# A nanobody against a Streptomyces NAD(P)-binding domain protein

The binder covered a surface of valine- and leucine-rich strands, bordered by helices and loops, on an NAD(P)-binding domain-containing protein from Streptomyces. All structures and outcomes here are a model's predictions, plausible but never verified by measurement.

Target: MTTVTLLHPGAMGAEVGAQAHRAGTRVLHVPTGRGSASVERARKAGLEAAESLGSALAVSDLVLSICPPHAAEDVAREVLEHAFTGVYVEANAISPDRALRIDAACRERGVVMVDGSIIGAPPPPDRTAPRGST

Starting nanobody: QVQLVESGGGLVQAGGSLRLSCGASGTSIIPIYNGWYRQASGKQRELVASITNADTTVYADSVKGRFTISRDNAKNTVYLQMNSLKPEDTAVYYCKAILFEGGQFSSYWGQGTQVTVSS

Structure prediction before any mutation:
């Protein structure tokens, strides 16, 4: 079973996390210091609450960063302040310059940044909307 | 069922070379991440080299200039070329892959291959 720390369950993050959870991924969130709306979205999405960022990172195969673009560097910095040497999936709509800064910071700490452009909004469950093959 | 199988380990004299291979079976999906890790006796597993689906590579400082990671997507195989080997490189080497498909993240480890560098 693959374990992911999701930072953070905003509207998009919770939807992506819920899809991953339904598909068989263990998805953690860190409720400490987050508002009640964030915690409620995580609960409805079926995400597992971690006691701290440190405890979540210790059991995770990767971090998935989904947050407002202006928060992306702060989220990365918080992760990098821990002894995390795993994979950091940067899935935010950020400028190339901001992405390069996050990548550089990750490299300094032995963390591998993956461009999360392959991560999209999960499709709704719907028998009337099959995927096209053309 | 996805499986990673390492090969190419063995005994080599200091200054020698080895090429490790990690073949993935049971999937045609190109991993978003491939990594080589090593664990020496009594130590924690450490990242040695990694490559992403965008061919971005990262190396541990201890192996820069001596080791090269590469990938053959047609064979779904990742390689670690290890040159100028030192006794300090002695460890069990593991490959790791992370896949993203159908909204799911999946992580796989190989069983490991022993590399022993004699002085």
């Amino acid at each position: 079973m693959t374990t992911v720390t999701l930072l953070h369950p905003g509207a998009m993050g919770a939807e992506v996390g819920a899809q991953a959870h339904r598909a068989g991924t263990r998805v953690l969130h860190v409720p400490t210091g987050r508002g009640s709306a964030s915690v409620e979205r995580a609960r409805k999405a079926g995400l597992e609450a971690a006691e701290s960022l440190g405890s979540a990172l210790a059991v995770s195969d990767l971090v998935l960063s989904i947050c407002p673009p202006h928060a992306a560097e702060d989220v990365a910095r918080e992760v990098l302040e821990h002894a995390f040497t795993g994979v950091y999936v940067e899935a935010n709509a950020i400028s190339p310059d901001r992405a390069l800064r996050i990548d550089a910071a990750c490299r300094e700490r032995g963390v591998v940044m993956v461009d999360g452009s392959i991560i999209g909004a999960p499709p709704p469950p719907d028998r009337t909307a099959p995927r096209g093959s053309t | 069922q996805v499986q990673l199988v390492e090969s190419g380990g063995g005994l080599v004299q200091a200054g020698g070379s080895l090429r490790l291979s990690c073949g993935a079976s049971g999937t045609s999906i190109i991993p978003i991440y491939n990594g080589w890790y090593r664990q020496a006796s009594g130590k924690q597993r450490e990242l040695v080299a990694s490559i992403t689906n965008a061919d971005t590579t990262v190396y541990a400082d201890s192996v820069k200039g001596r080791f090269t990671i590469s990938r053959d997507n047609a064979k779904n195989t990742v390689y670690l070329q290890m040159n100028s080997l030192k006794p300090e490189d002695t460890a069990v080497y593991y490959c790791k892959a992370i896949l993203f498909e159908g909204g799911q993240f999946s992580s796989y480890w190989g069983q490991g291959t022993q590399v022993t560098v004699s002085s």

Numbering is sequential along each chain rather than by an antibody scheme. Mutations are always in the binder.

## T56→R

T56, in CDR2, only grazed the target's R107. With T56→R, predicted binding persisted essentially unchanged, and the starting design stayed. Arginine merely brushed target D103, R107 and M113, apparently too loosely to matter.

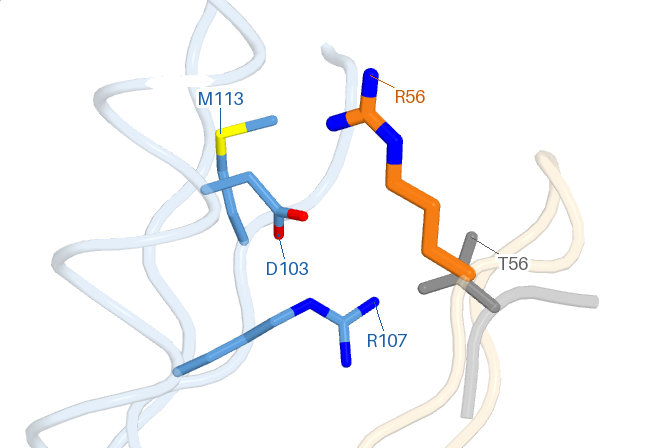
T56→R near target D103, R107 and M113, with the old side chain gray, the new one orange and target residues blue. Dashes in these pictures mark polar contacts in a single prediction; some don't hold up in repeat predictions, and the text doesn't count them.

## Y33→F and F105→Y

Y33, in CDR1, lay against target V87, V112 and V114. F105, in CDR3, nestled among target V4, L62, L64 and I119, with backbone hydrogen bonds to T2 and T25. As modeled, the pair severely impaired binding. F33 lost V114 and Y105 lost L64. Removing one hydroxyl or adding the other in greasy surroundings could have been responsible.

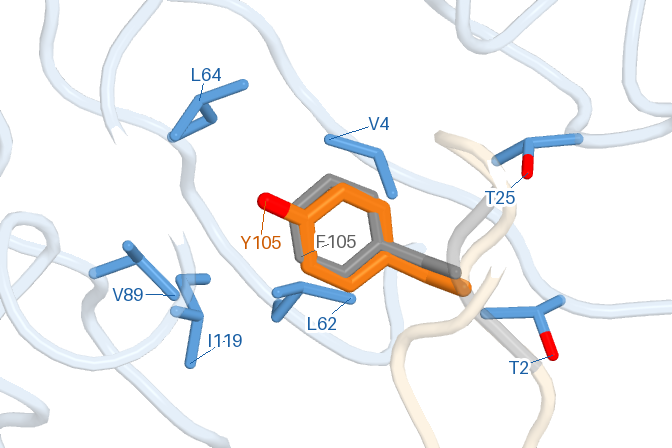
F105→Y among target V4, L62, L64 and I119.

## I32→Q

I32, in CDR1, rested on target V114. Following I32→Q, the complex was predicted to be far less stable. The binder could not be placed reliably, perhaps because a polar amide suited this hydrophobic patch poorly.

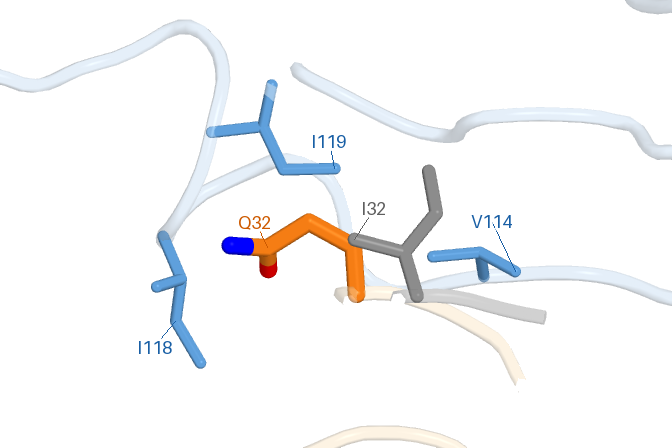
I32→Q near target V114, I118 and I119.

## T52→L

T52, in CDR2, also sat on target V114. Predicted affinity fell sharply with T52→L. No dependable binding arrangement emerged; leucine may have been too bulky here.

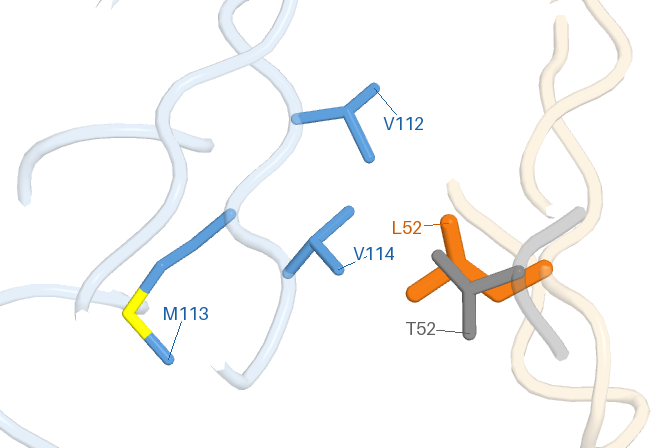
T52→L beside target V112, M113 and V114.

## T56→P and S107→H

T56 skimmed target R107, while S107, in CDR3, touched target T2 and made a backbone hydrogen bond to it. In short, this variant was expected to bind far worse. Its position on the target was uncertain. Proline could have distorted CDR2, or histidine could have crowded T2.

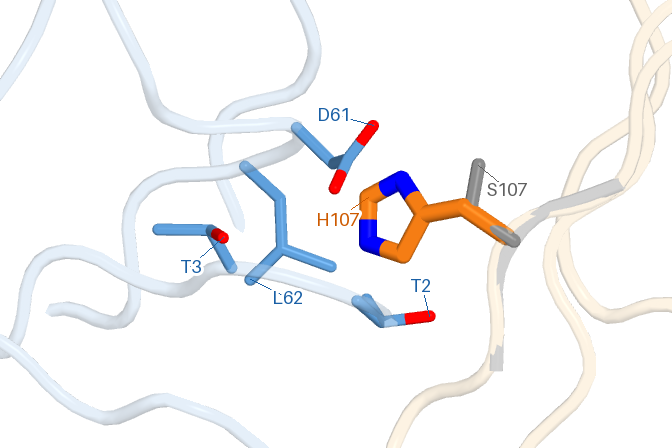
S107→H, laid onto the earlier design's pose, near target T2, D61 and L62.

## S50→T and F105→D

S50, in CDR2, contacted target V112, and F105 occupied the hydrophobic cluster around target L62. Together, the mutations greatly reduced predicted affinity. The model found no convincing complex. Placing a charge among nonpolar side chains was the likelier cause, though neither mutation was tested alone.

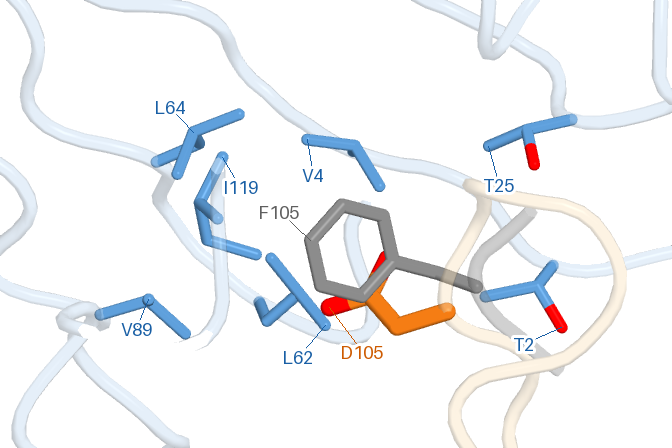
F105→D, laid onto the earlier design's pose, among target V4, L62, L64 and I119.

## T52→I

T52 leaned on target V114, and isoleucine preserved its branched shape. Relative to the best design so far, predicted binding deteriorated greatly. I52 reached target V112 as well as V114, while binder I32 lost V114. As with leucine, extra bulk or the missing hydroxyl may have been at fault.

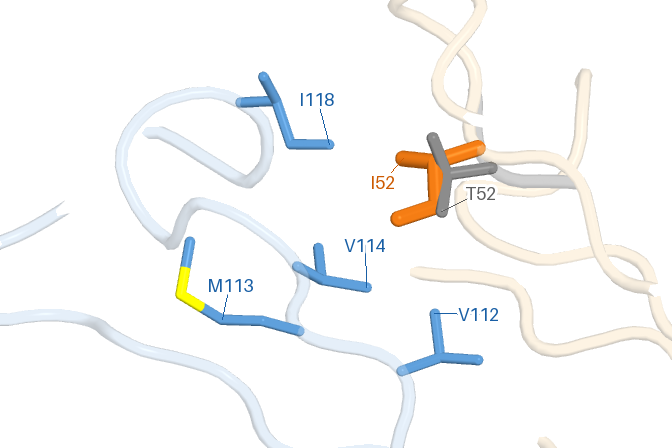
T52→I beside target V112, V114 and I118.

## T52→S and F105→Y

T52 met target V114, and F105 lay among target V4, L62, L64 and I119. The modeled pair appeared to weaken binding drastically. S52 kept V114, and Y105 added packing against T2 and T25 but lost I119. Both variants containing Y105 had fared badly, suggesting an unwelcome hydroxyl, but each carried a second mutation.

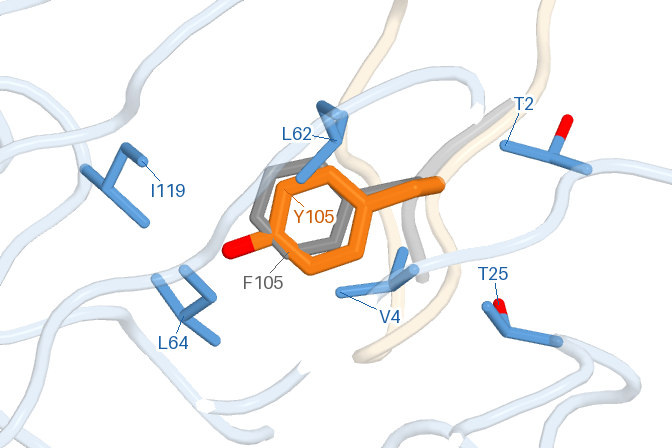
F105→Y among target T2, T25, L62, L64 and I119.

## S106→R

S106, in CDR3, hardly reached target T2. Following S106→R, the computed complex was less stable. Arginine made equally little contact, leaving the decline unexplained.

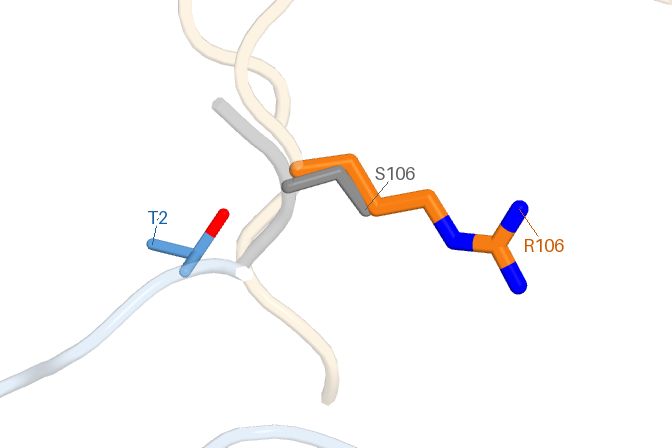
S106→R near target T2.

## N53→P and Q104→K

N53, in CDR2, had no lasting target contact. Q104, in CDR3, lay on target A23 and hydrogen-bonded to its backbone. Predicted affinity improved, and this variant became the best design so far.

P53 settled against target I118, and K104 lost the hydrogen bond but spanned A23 and G24. Binder F105 gained packing on target T2 and T25, S107 traded packing on T2 for another hydrogen bond, and I32 left V114. A stiffer CDR2 or a better-seated CDR3 could have explained the gain.

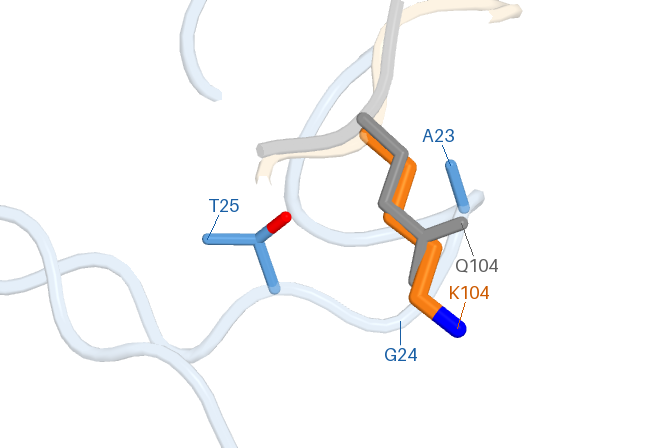
Q104→K beside target A23, G24 and T25.

## P53→T and I98→V

P53 touched target I118, and I98, in CDR3, rested on target L62. The verdict was much weaker predicted binding. T53 made no consistent contact, V98 kept L62, and binder F105 lost its packing on T2 and T25. Either lost proline rigidity or the shorter side chain at 98 may have loosened the fit.

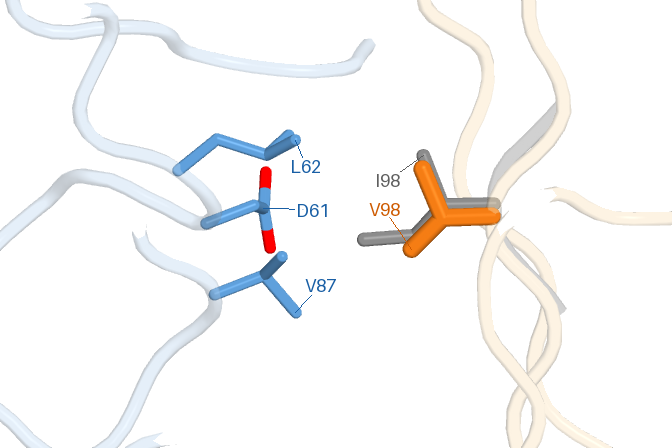
I98→V near target D61, L62 and V87.

## T56→V and F100→Y

T56 brushed target D103 and R107, while F100, in CDR3, lay on target I119. This combination lowered the modeled affinity. Both replacements kept the same contacts, which offered no explanation.

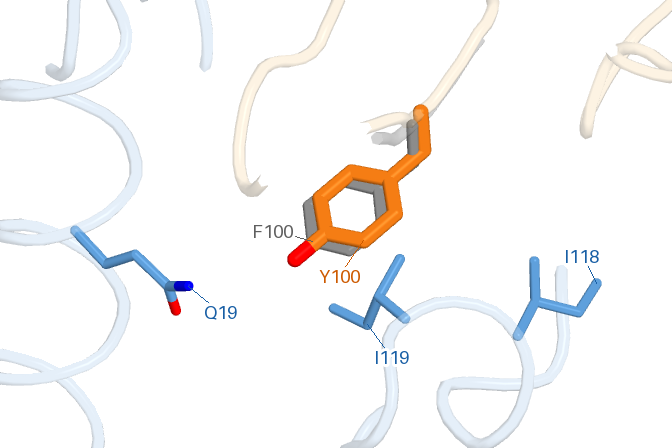
F100→Y near target Q19, I118 and I119.

## S50→K and T56→Y

In the best design so far, S50 only skimmed target V112, and T56 grazed D103 and R107. Predicted binding deteriorated sharply with this pair. Yet K50 lay on target V112 and hydrogen-bonded to the backbones of T85 and G110, while Y56 pressed on D103, R107 and V112. The added contacts may have come with crowding, or with the cost of burying lysine's charge.

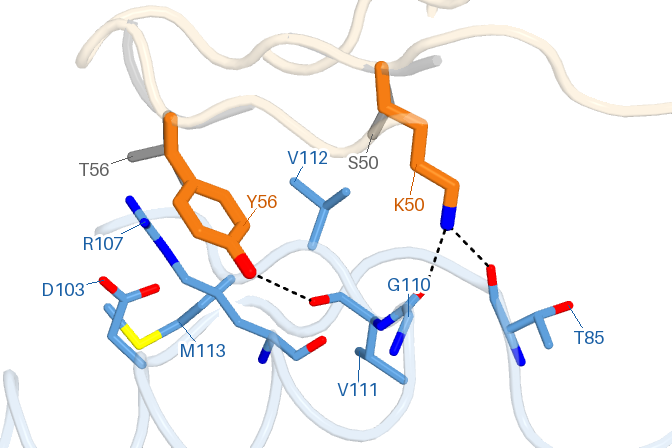
S50→K and T56→Y near target T85, D103, R107, G110 and V112.

## T56→K and S106→E

T56 sat at the fringe of target D103 and R107, and S106 at that of T2. The modeled mutations left binding about the same and were not kept. K56 formed a salt bridge with target D103, while E106 stayed peripheral. The bridge may have been worth little, or glutamate may have offset it.

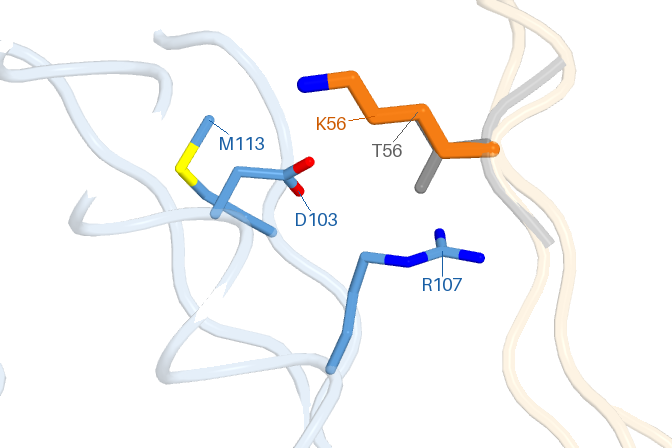
T56→K near target D103, R107 and M113.

## T56→R alongside P53 and K104

T56 still made only glancing contact with target D103 and R107. Following T56→R, the complex was predicted to be more stable, making this the best design so far. R56 formed a salt bridge with target D103 and lay against M113, while binder V58 picked up target R107. The same mutation had been neutral in the starting design, so the intervening changes probably positioned arginine to pair with the aspartate.

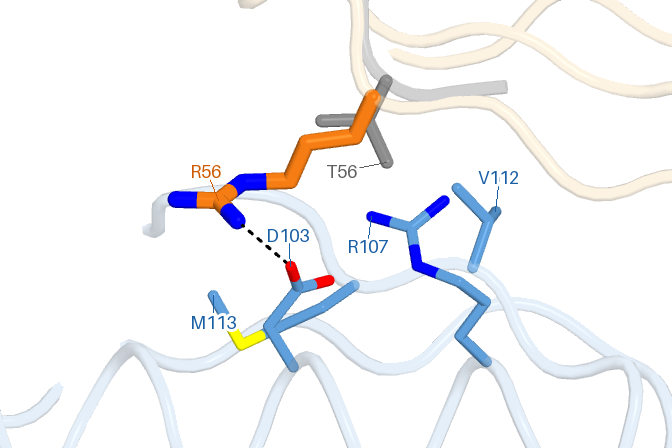
T56→R near target D103, R107, V112 and M113.

## S50→N and F100→Y

S50 contacted target V112, and F100 lay on target I119. Predicted affinity rose, and both mutations were kept. N50 and Y100 retained those partners, while binder P53 lost I118 and V58 lost R107, so the contacts did not explain the gain. F100→Y had also appeared in a weaker variant, and its own contribution remained unknown.

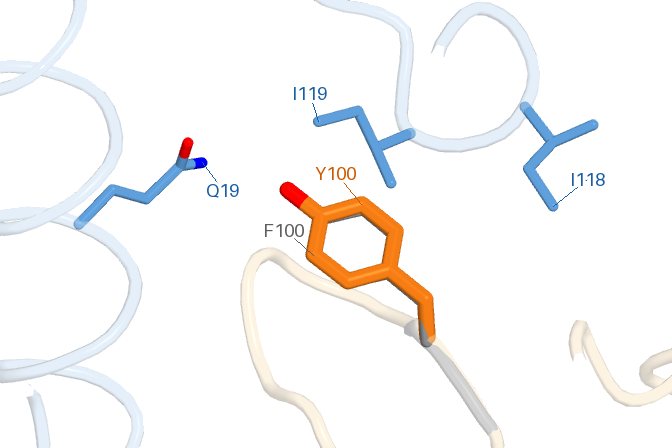
F100→Y beside target Q19, I118 and I119.

## The resulting design

The best design overall carried S50→N, N53→P, T56→R, F100→Y and Q104→K. It had a confidently modeled interface and was predicted to bind far better than the start.

Final nanobody: QVQLVESGGGLVQAGGSLRLSCGASGTSIIPIYNGWYRQASGKQRELVANITPADRTVYADSVKGRFTISRDNAKNTVYLQMNSLKPEDTAVYYCKAILYEGGKFSSYWGQGTQVTVSS

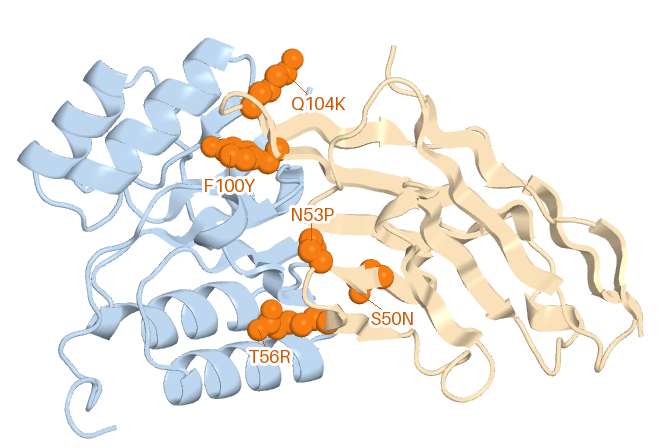
The whole final complex, with the target pale blue, the binder pale orange and side chains that differ from the start as orange spheres.

## What this target wants from a binder

The predictions favored a closely fitted hydrophobic center. Binder F105 sat among target V4, L62, L64 and I119, supported by I98 on L62, Y33 on V87 and V112, I32 on I118, and an aromatic ring at 100 on I119. Compact polar residues, N50 and T52, suited the strand carrying target V112 and V114.

At the rim, the predictions favored R56 pairing with target D103, in a design already carrying P53 and K104. Binder K96 paired with target D61, and backbone hydrogen bonds joined F105 and S107 to the target's N-terminal T2, F105 to T25, and T57 to R107.

The clearest things to avoid, according to the model, were glutamine at 32, leucine or isoleucine at 52, and arginine at 106. Tyrosine or aspartate at 105 and large residues together at 50 and 56 also looked unfavorable, though only paired mutations tested them. Extra contacts alone did not ensure better predicted binding.